# Side-chain edits to a minibinder against TipAS

The site on TipAS, an antibiotic-recognition protein from actinomycetes, mixes aromatic and aliphatic side chains with charges of both signs. A binder has to cover the greasy surface without stranding polar groups away from water or a partner. The binder examined here had 73 residues in three helices.

Target sequence: MTAAVDRMIAARESGLLLSAEDQIAIFGADWQPTWVDEARDRWGDTPQWAQYAERAAERSAQDWQRIADDTAALHADLAAALRAGVGPGSITADRLAERHRASIAVYFDCTHAMHVCLGRRYVGDPEYRAFYDAIEPGLTGWLSAVIDANARAHGVDPETATWAEGGPNQLSQ

Starting binder sequence: MSETFKQLKKQFFKLVAEIREVIKEEGDKNSEKANFLRFKIDIYHDLLIDYALESGDMESILAIYTVQAYVLS

Computed backbone of the complex, before any changes:
């Protein structure tokens, strides 16, 4: 297992593929080796991949660790605010919503309308709902409400917000 | 959403739930078992992003990134 993991890391860094047998040994029986081949065949020189790769290439391992630590701290603070009875639309909740939006903007500019749509996704998708509610019971619904209130404070009506990518440095669809 | 994306997402969230339980049980986010799960999660995450980028589904990309960053902490 350790030797196979070392080979996987080296192959990822050098662009070499592990054998299908090695991939299954690492990831288990539910892994399908064609997932890697299919992704590589599709991705070539698409504009979306180029922008993603450029942002990733600009960040050091320390940068990624800092992003991860900041994200964990944010979710701990969200959970604590929920436990403390912080209400959607309060100054504290709005500041947390902006921190959450900024944590997403690390990857792609996130408008308040896009942020509302993400909150809807968290509530409507059982896997995201289970993830957030495992951090703190009721976090998913509360976070979506906090996002909606913050969007209102920034002039966006959450009842009519749609996914609309705009502004500099966004990925095209 | 492709069937492959749905399968990858299912496995990704299964591993996320697993690493949370491992860290809770062991009291050590940097154990050998937790680090191996993070490695697997990272690979699934890269594939999920690749499939979402191909379809132009930035909403899925941004939703998945938040989960990944949480797990890497």
């Amino acid at each position: 297992m350790t030797a196979a993991v070392d080979r996987m890391i080296a192959a990822r860094e050098s662009g070499l593929l592990l054998s299908a047998e090695d991939q299954i040994a690492i990831f288990g029986a539910d892994w399908q080796p064609t997932w890697v081949d299919e992704a590589r065949d599709r991705w070539g020189d698409t504009p979306q991949w180029a922008q993603y790769a450029e942002r990733a290439a600009e960040r050091s391992a320390q940068d990624w660790q800092r992003i991860a630590d900041d994200t964990a701290a944010l979710h701990a603070d969200l959970a604590a605010a929920l436990r403390a009875g912080v209400g959607p639309g309060s100054i504290t909740a709005d500041r947390l919503a902006e921190r959450h939006r900024a944590s997403i903007a690390v990857y792609f500019d996130c408008t308040h309308a896009m942020h509302v749509c993400l909150g809807r996704r968290y509530v409507g998708d059982p896997e995201y709902r289970a993830f957030y509610d495992a951090i703190e019971p009721g976090l998913t619904g509360w976070l979506s409400a906090v996002i909606d209130a913050n969007a209102r404070a920034h002039g966006v009506d959450p009842e009519t917000a749609t996914w609309a990518e705009g502004g500099p440095n966004q990925l095209s669809q | 959403m492709s069937e492959t994306f749905k399968q990858l997402k299912k496995q990704f969230f299964k591993l996320v739930a697993e690493i949370r339980e491992v860290i809770k049980e062991e009291g050590d986010k940097n154990s050998e078992k937790a680090n191996f799960l993070r490695f697997k999660i990272d690979i699934y995450h890269d594939l999920l992003i690749d499939y979402a980028l191909e379809s132009g589904d930035m909403e899925s990309i941004l939703a998945i990134y938040t989960v990944q960053a949480y797990v890497l902490s």

All structures were predicted and all outcomes were scored by computation at the modelled interface, so nothing here was measured.

## 1. Ala52Val/Met58Val

Ala52Val/Met58Val scored below the starting design, which remained the parent sequence. Binder Met58, on helix 3, had rested against target Phe108, Trp163 and Leu171, while Ala52 on helix 2 had no steady partner. The variant could not be placed with confidence. Valine has less reach than methionine and suits a helix less well than either original residue, so either edit could have been responsible.

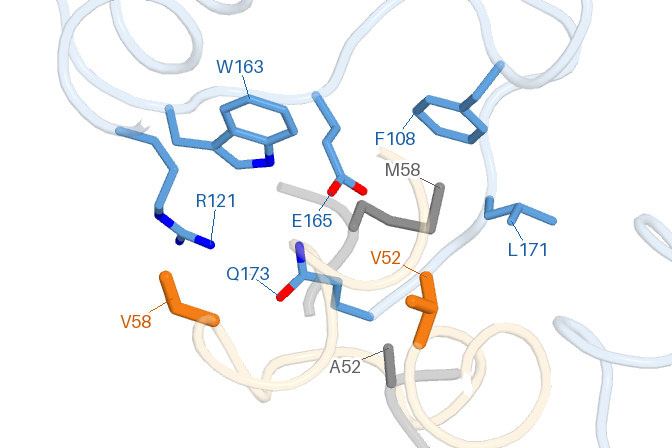
Ala52Val/Met58Val laid onto the parent's pose, with old side chains in gray, new ones in orange and target residues, including Phe108, Trp163 and Leu171, in blue. Throughout, dashed lines are the polar contacts of just the one model drawn; some don't hold up in repeat predictions, and the text doesn't count them.

## 2. Leu72Asn

Leu72Asn scored far above the parent sequence and was carried forward. At the end of helix 3, both side chains only grazed target Gln65 and Ala68. Elsewhere, binder Leu62 gained contact with target Tyr107 and binder Tyr70 with target Ala72, while binder Lys9 lost its packing against target Glu127. An amide may suit this peripheral position better than a hydrocarbon, but the local contacts did not explain so large a gain.

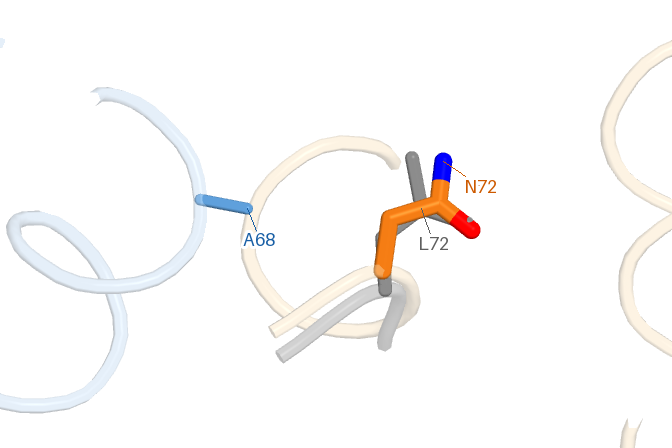
Leu72Asn beside target Ala68.

## 3. Asp46Met

With Asp46Met, the design fell far below the parent sequence, and the edit was dropped. On helix 2, the aspartate had lightly touched target Arg12, its salt-bridge partner in the starting design. Methionine lay against target Trp49 instead, and binder Leu62 lost target Tyr107. The new nonpolar contact probably could not make up for removing a negative charge near the arginine.

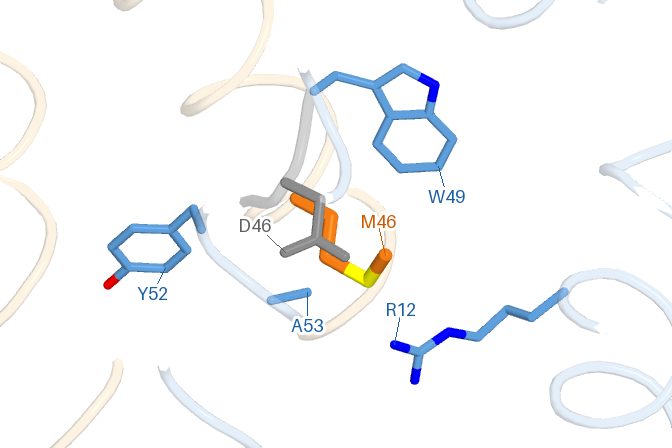
Asp46Met with target Arg12, Trp49 and Tyr52.

## 4. Phe13Tyr

Phe13Tyr scored far below the parent sequence and was not kept. The phenylalanine, on helix 1, had nestled against target Glu127, Tyr128 and Phe131, and the variant gave no reliable pose. Tyrosine adds only a hydroxyl, which suggests that this spot lacked either the room or a hydrogen-bond partner for it.

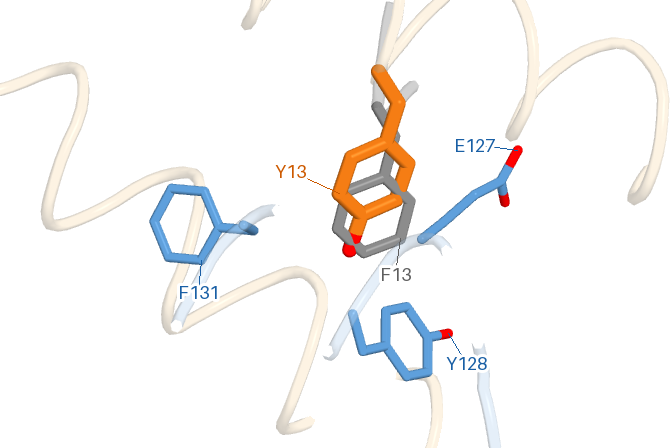
Phe13Tyr among target Glu127, Tyr128 and Phe131.

## 5. Arg20Met/Phe39Val

Arg20Met/Phe39Val scored above the parent sequence and replaced it. On helix 1, Arg20 had touched target Ala134 and hydrogen-bonded to its backbone. Methionine gave up that bond but met both Ala134 and Phe131 of the target. On helix 2, Phe39 had contacted target Met8 and Phe27, whereas valine contacted Met8 and Ile9. Both new side chains plausibly suited their nonpolar surroundings, but contacts also shifted elsewhere and neither edit was tested alone.

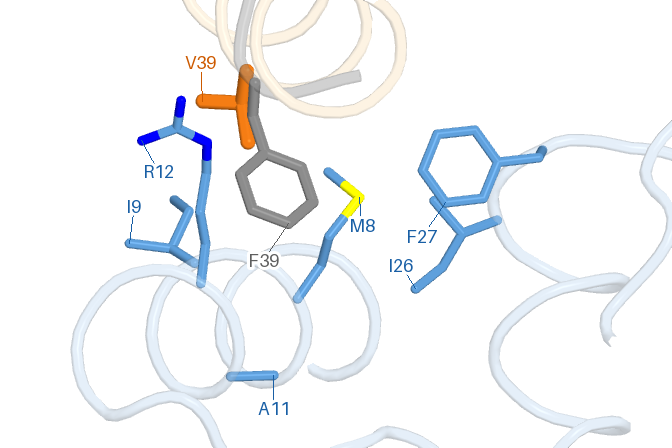
Phe39Val near target Met8, Ile9 and Phe27.

## 6. Ile49Leu

Ile49Leu scored about level with the parent sequence, so isoleucine stayed. Both isomers leaned on target Tyr52 from helix 2, and the position of the branch seemed to matter little.

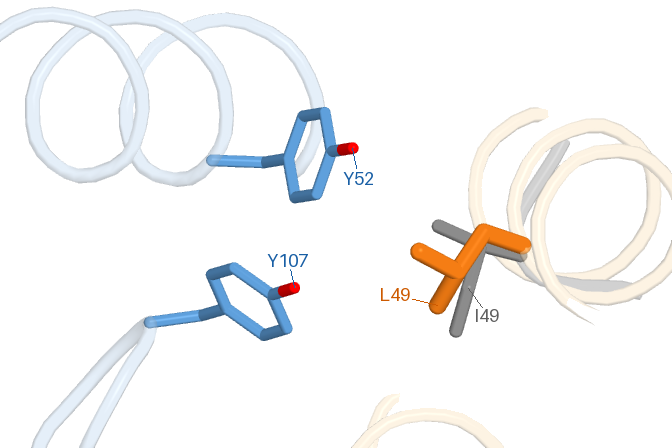
Ile49Leu with target Tyr52 and Tyr107.

## 7. Asp57Phe/Tyr70Gln

The Asp57Phe/Tyr70Gln variant came in far below the parent sequence and was set aside. Binder Asp57, in a loop, had only brushed target Leu171, but Tyr70 on helix 3 had sat against target Ala72, His75, Phe131 and Ile135. Losing that well-seated ring is a plausible cause, although the variant's placement was uncertain and the loop edit may have contributed.

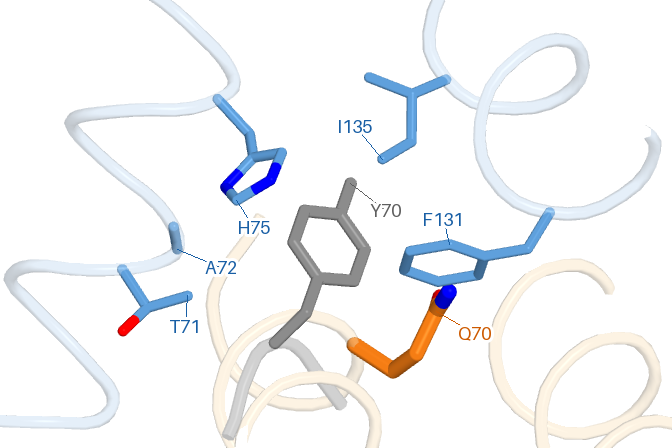
Tyr70Gln overlaid on the parent's pose, with target Ala72, His75, Phe131 and Ile135.

## 8. Asp57Pro/Tyr65Lys

Asp57Pro/Tyr65Lys scored far below the parent sequence, and neither edit was retained. Tyr65 on helix 3 had contacted target Ile104, Val106 and Tyr107, and no trustworthy pose emerged for the variant. Lysine may have brought a charge too close to that nonpolar patch, or proline may have strained the binder's loop.

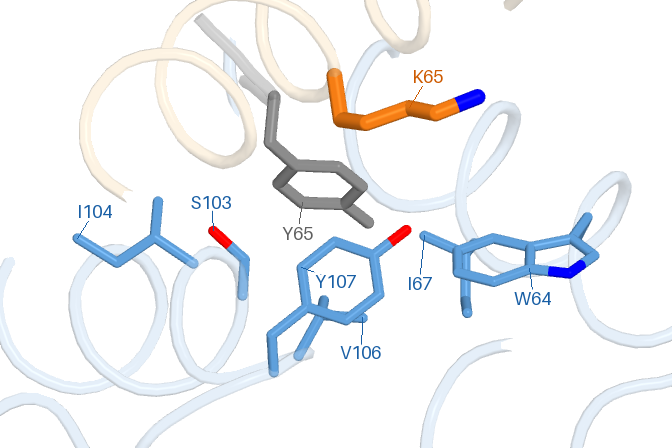
Tyr65Lys superposed on the parent's pose, near target Ile104, Val106 and Tyr107.

## 9. Lys10Glu/Lys40Arg

Lys10Glu/Lys40Arg roughly matched the parent sequence, which stood unchanged. Position 10 on helix 1 only skimmed target Glu127, whichever charge it carried. Lys40 on helix 2 had hydrogen-bonded to the backbone of target Ile26 and lain against Phe27, while arginine made only glancing contact with these and target Met8. Neither lysine appeared essential, unless the two edits offset each other.

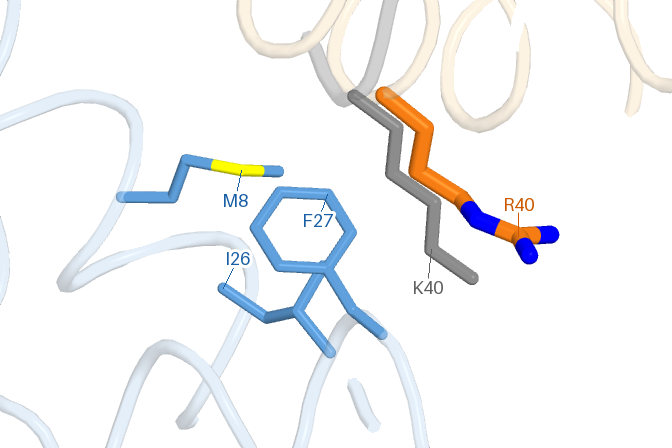
Lys40Arg beside target Met8, Ile26 and Phe27.

## 10. Asp42Glu

Asp42Glu scored on a par with the parent sequence and was not adopted. The longer acid reached from helix 2 to form a salt bridge with target Arg12, which aspartate had scarcely touched. Other contacts were both gained and lost, and these shifts, or the cost of desolvating the charges, may have cancelled any benefit.

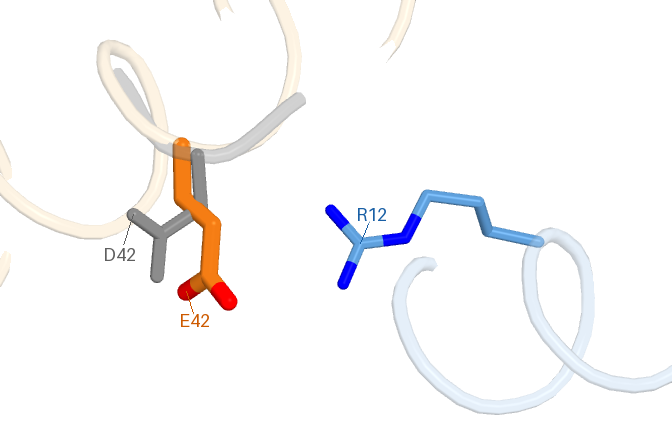
Asp42Glu with target Arg12.

## 11. Thr4Asp/Phe13Trp

Thr4Asp/Phe13Trp landed far below the parent sequence and was discarded. On helix 1, Thr4 had touched target Trp35, and Phe13 had met target Glu127, Tyr128 and Phe131. The variant had no dependable pose. Together with Phe13Tyr, this suggested little room for a larger side chain at binder position 13, although the new charge at position 4 could also have hurt.

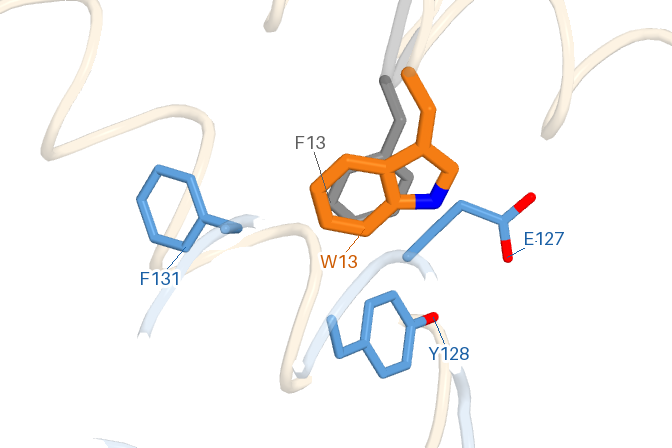
Phe13Trp among target Glu127, Tyr128 and Phe131.

## 12. Met58Asp

Met58Asp scored below the parent sequence, so methionine remained. In this parent, binder Met58 contacted target Gln48 and Phe108, whereas aspartate lay against target Phe108 and Trp163. A carboxylate is costly to remove from water, and these aromatic neighbours probably offered little in return.

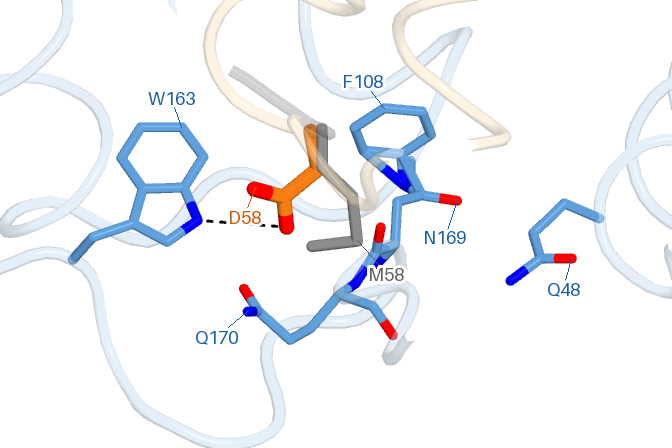
Met58Asp near target Gln48, Phe108 and Trp163.

## 13. Met58Trp

The Met58Trp variant scored about even with the parent sequence and was not carried forward. Tryptophan kept the contact with target Phe108 but not Gln48, and target Tyr107 exchanged binder Tyr65 for Ile61 as a partner. Set beside the valine and aspartate variants, this pointed to a preference for a large, mostly nonpolar side chain.

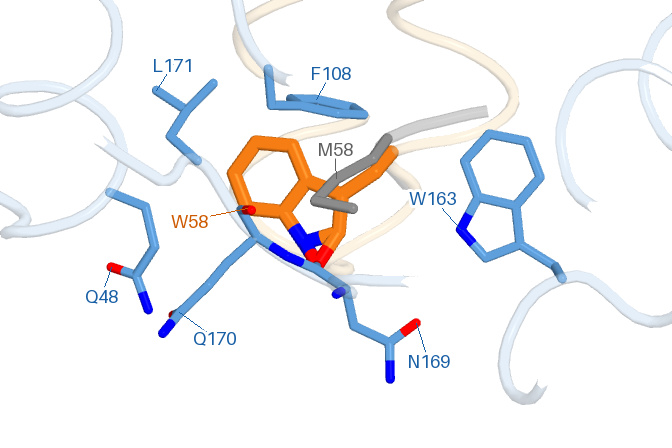
Met58Trp with target Gln48, Phe108 and Trp163.

## 14. Tyr65Asn

Tyr65Asn scored above the parent sequence and took its place. The ring on helix 3 had touched target Ile104, Val106 and Tyr107. Asparagine kept the Tyr107 contact and hydrogen-bonded to target Tyr52. Binder Met58 also gained target Trp49 and Tyr52, and binder Leu53 traded target Gln48 for Trp43. The small, neutral amide may have supplied a polar partner while letting its neighbours settle closer.

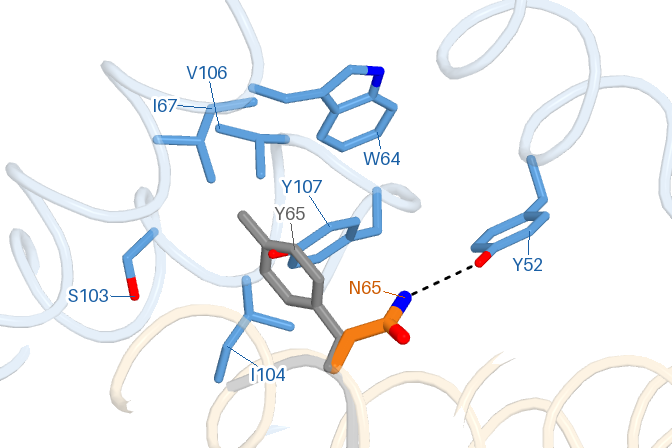
Tyr65Asn among target Tyr52, Ile104, Val106 and Tyr107.

## 15. Leu53Ala

Leu53Ala scored much the same as the parent sequence, which was retained. From helix 2, leucine had reached target Trp43 and Trp49, whereas alanine reached only Trp49. Gains elsewhere, including a hydrogen bond from the backbone of binder Ile64 to target Tyr128, may have compensated.

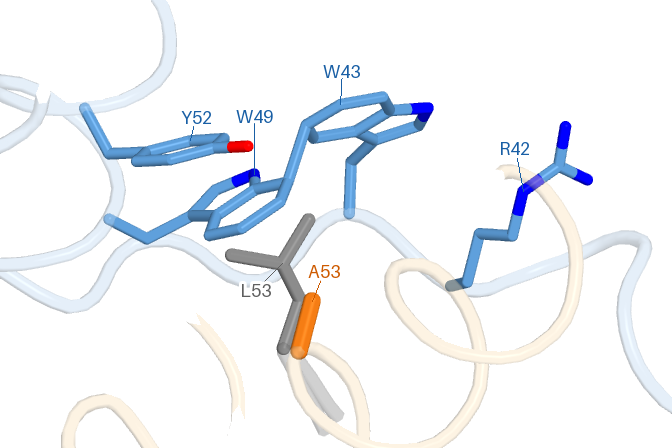
Leu53Ala beside target Trp43 and Trp49.

## The resulting design

The best design was variant 14, carrying Arg20Met/Phe39Val/Tyr65Asn/Leu72Asn. It scored far above the starting design, and its interface was predicted with confidence.

Final binder sequence: MSETFKQLKKQFFKLVAEIMEVIKEEGDKNSEKANFLRVKIDIYHDLLIDYALESGDMESILAINTVQAYVNS

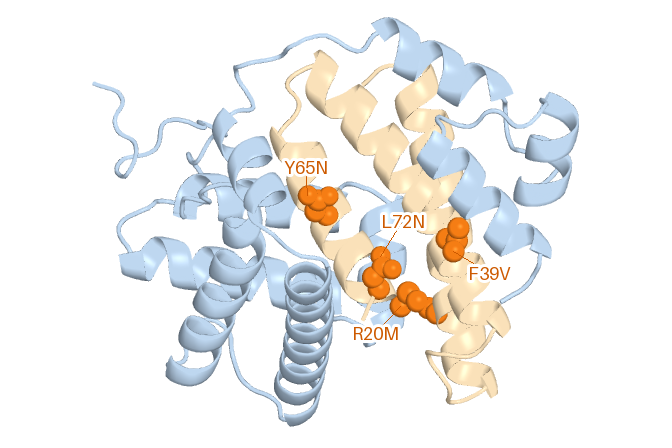
The final complex, with the target in pale blue, the binder in pale orange and the side chains that differ from the start as orange spheres.

## What TipAS wants from a binder

The predictions favored nonpolar side chains fitted to the target's aromatic patches. Binder Phe13, Val16, Met20, Val67 and Tyr70 gathered around target Phe131. Binder Tyr44 and Leu47 covered target Trp31 and Trp35, while binder Met58 and Leu62 met target Phe108 and Trp163. Among these, only positions 13 and 58 were edited alone, favoring phenylalanine at the first and methionine or tryptophan at the second. Binder Met20 and Val39 were favored as a pair.

Among polar residues, the predictions favored an acid at binder position 46 facing target Arg12, asparagine at 65 facing target Tyr52, and asparagine at the peripheral position 72. The final model also paired binder Lys9 with target Asp125 and Glu127, and binder Lys14, Glu54 and Glu59 with target Asp30, Arg42 and Arg121, respectively, though no variant tested those salt bridges.

The clearest things to avoid in the binder were tyrosine at 13, methionine in place of the acid at 46, and aspartate at 58. Tryptophan at 13, valine at 58, lysine at 65 and glutamine at 70 were also disfavored in the predictions, but each only in company with a second edit.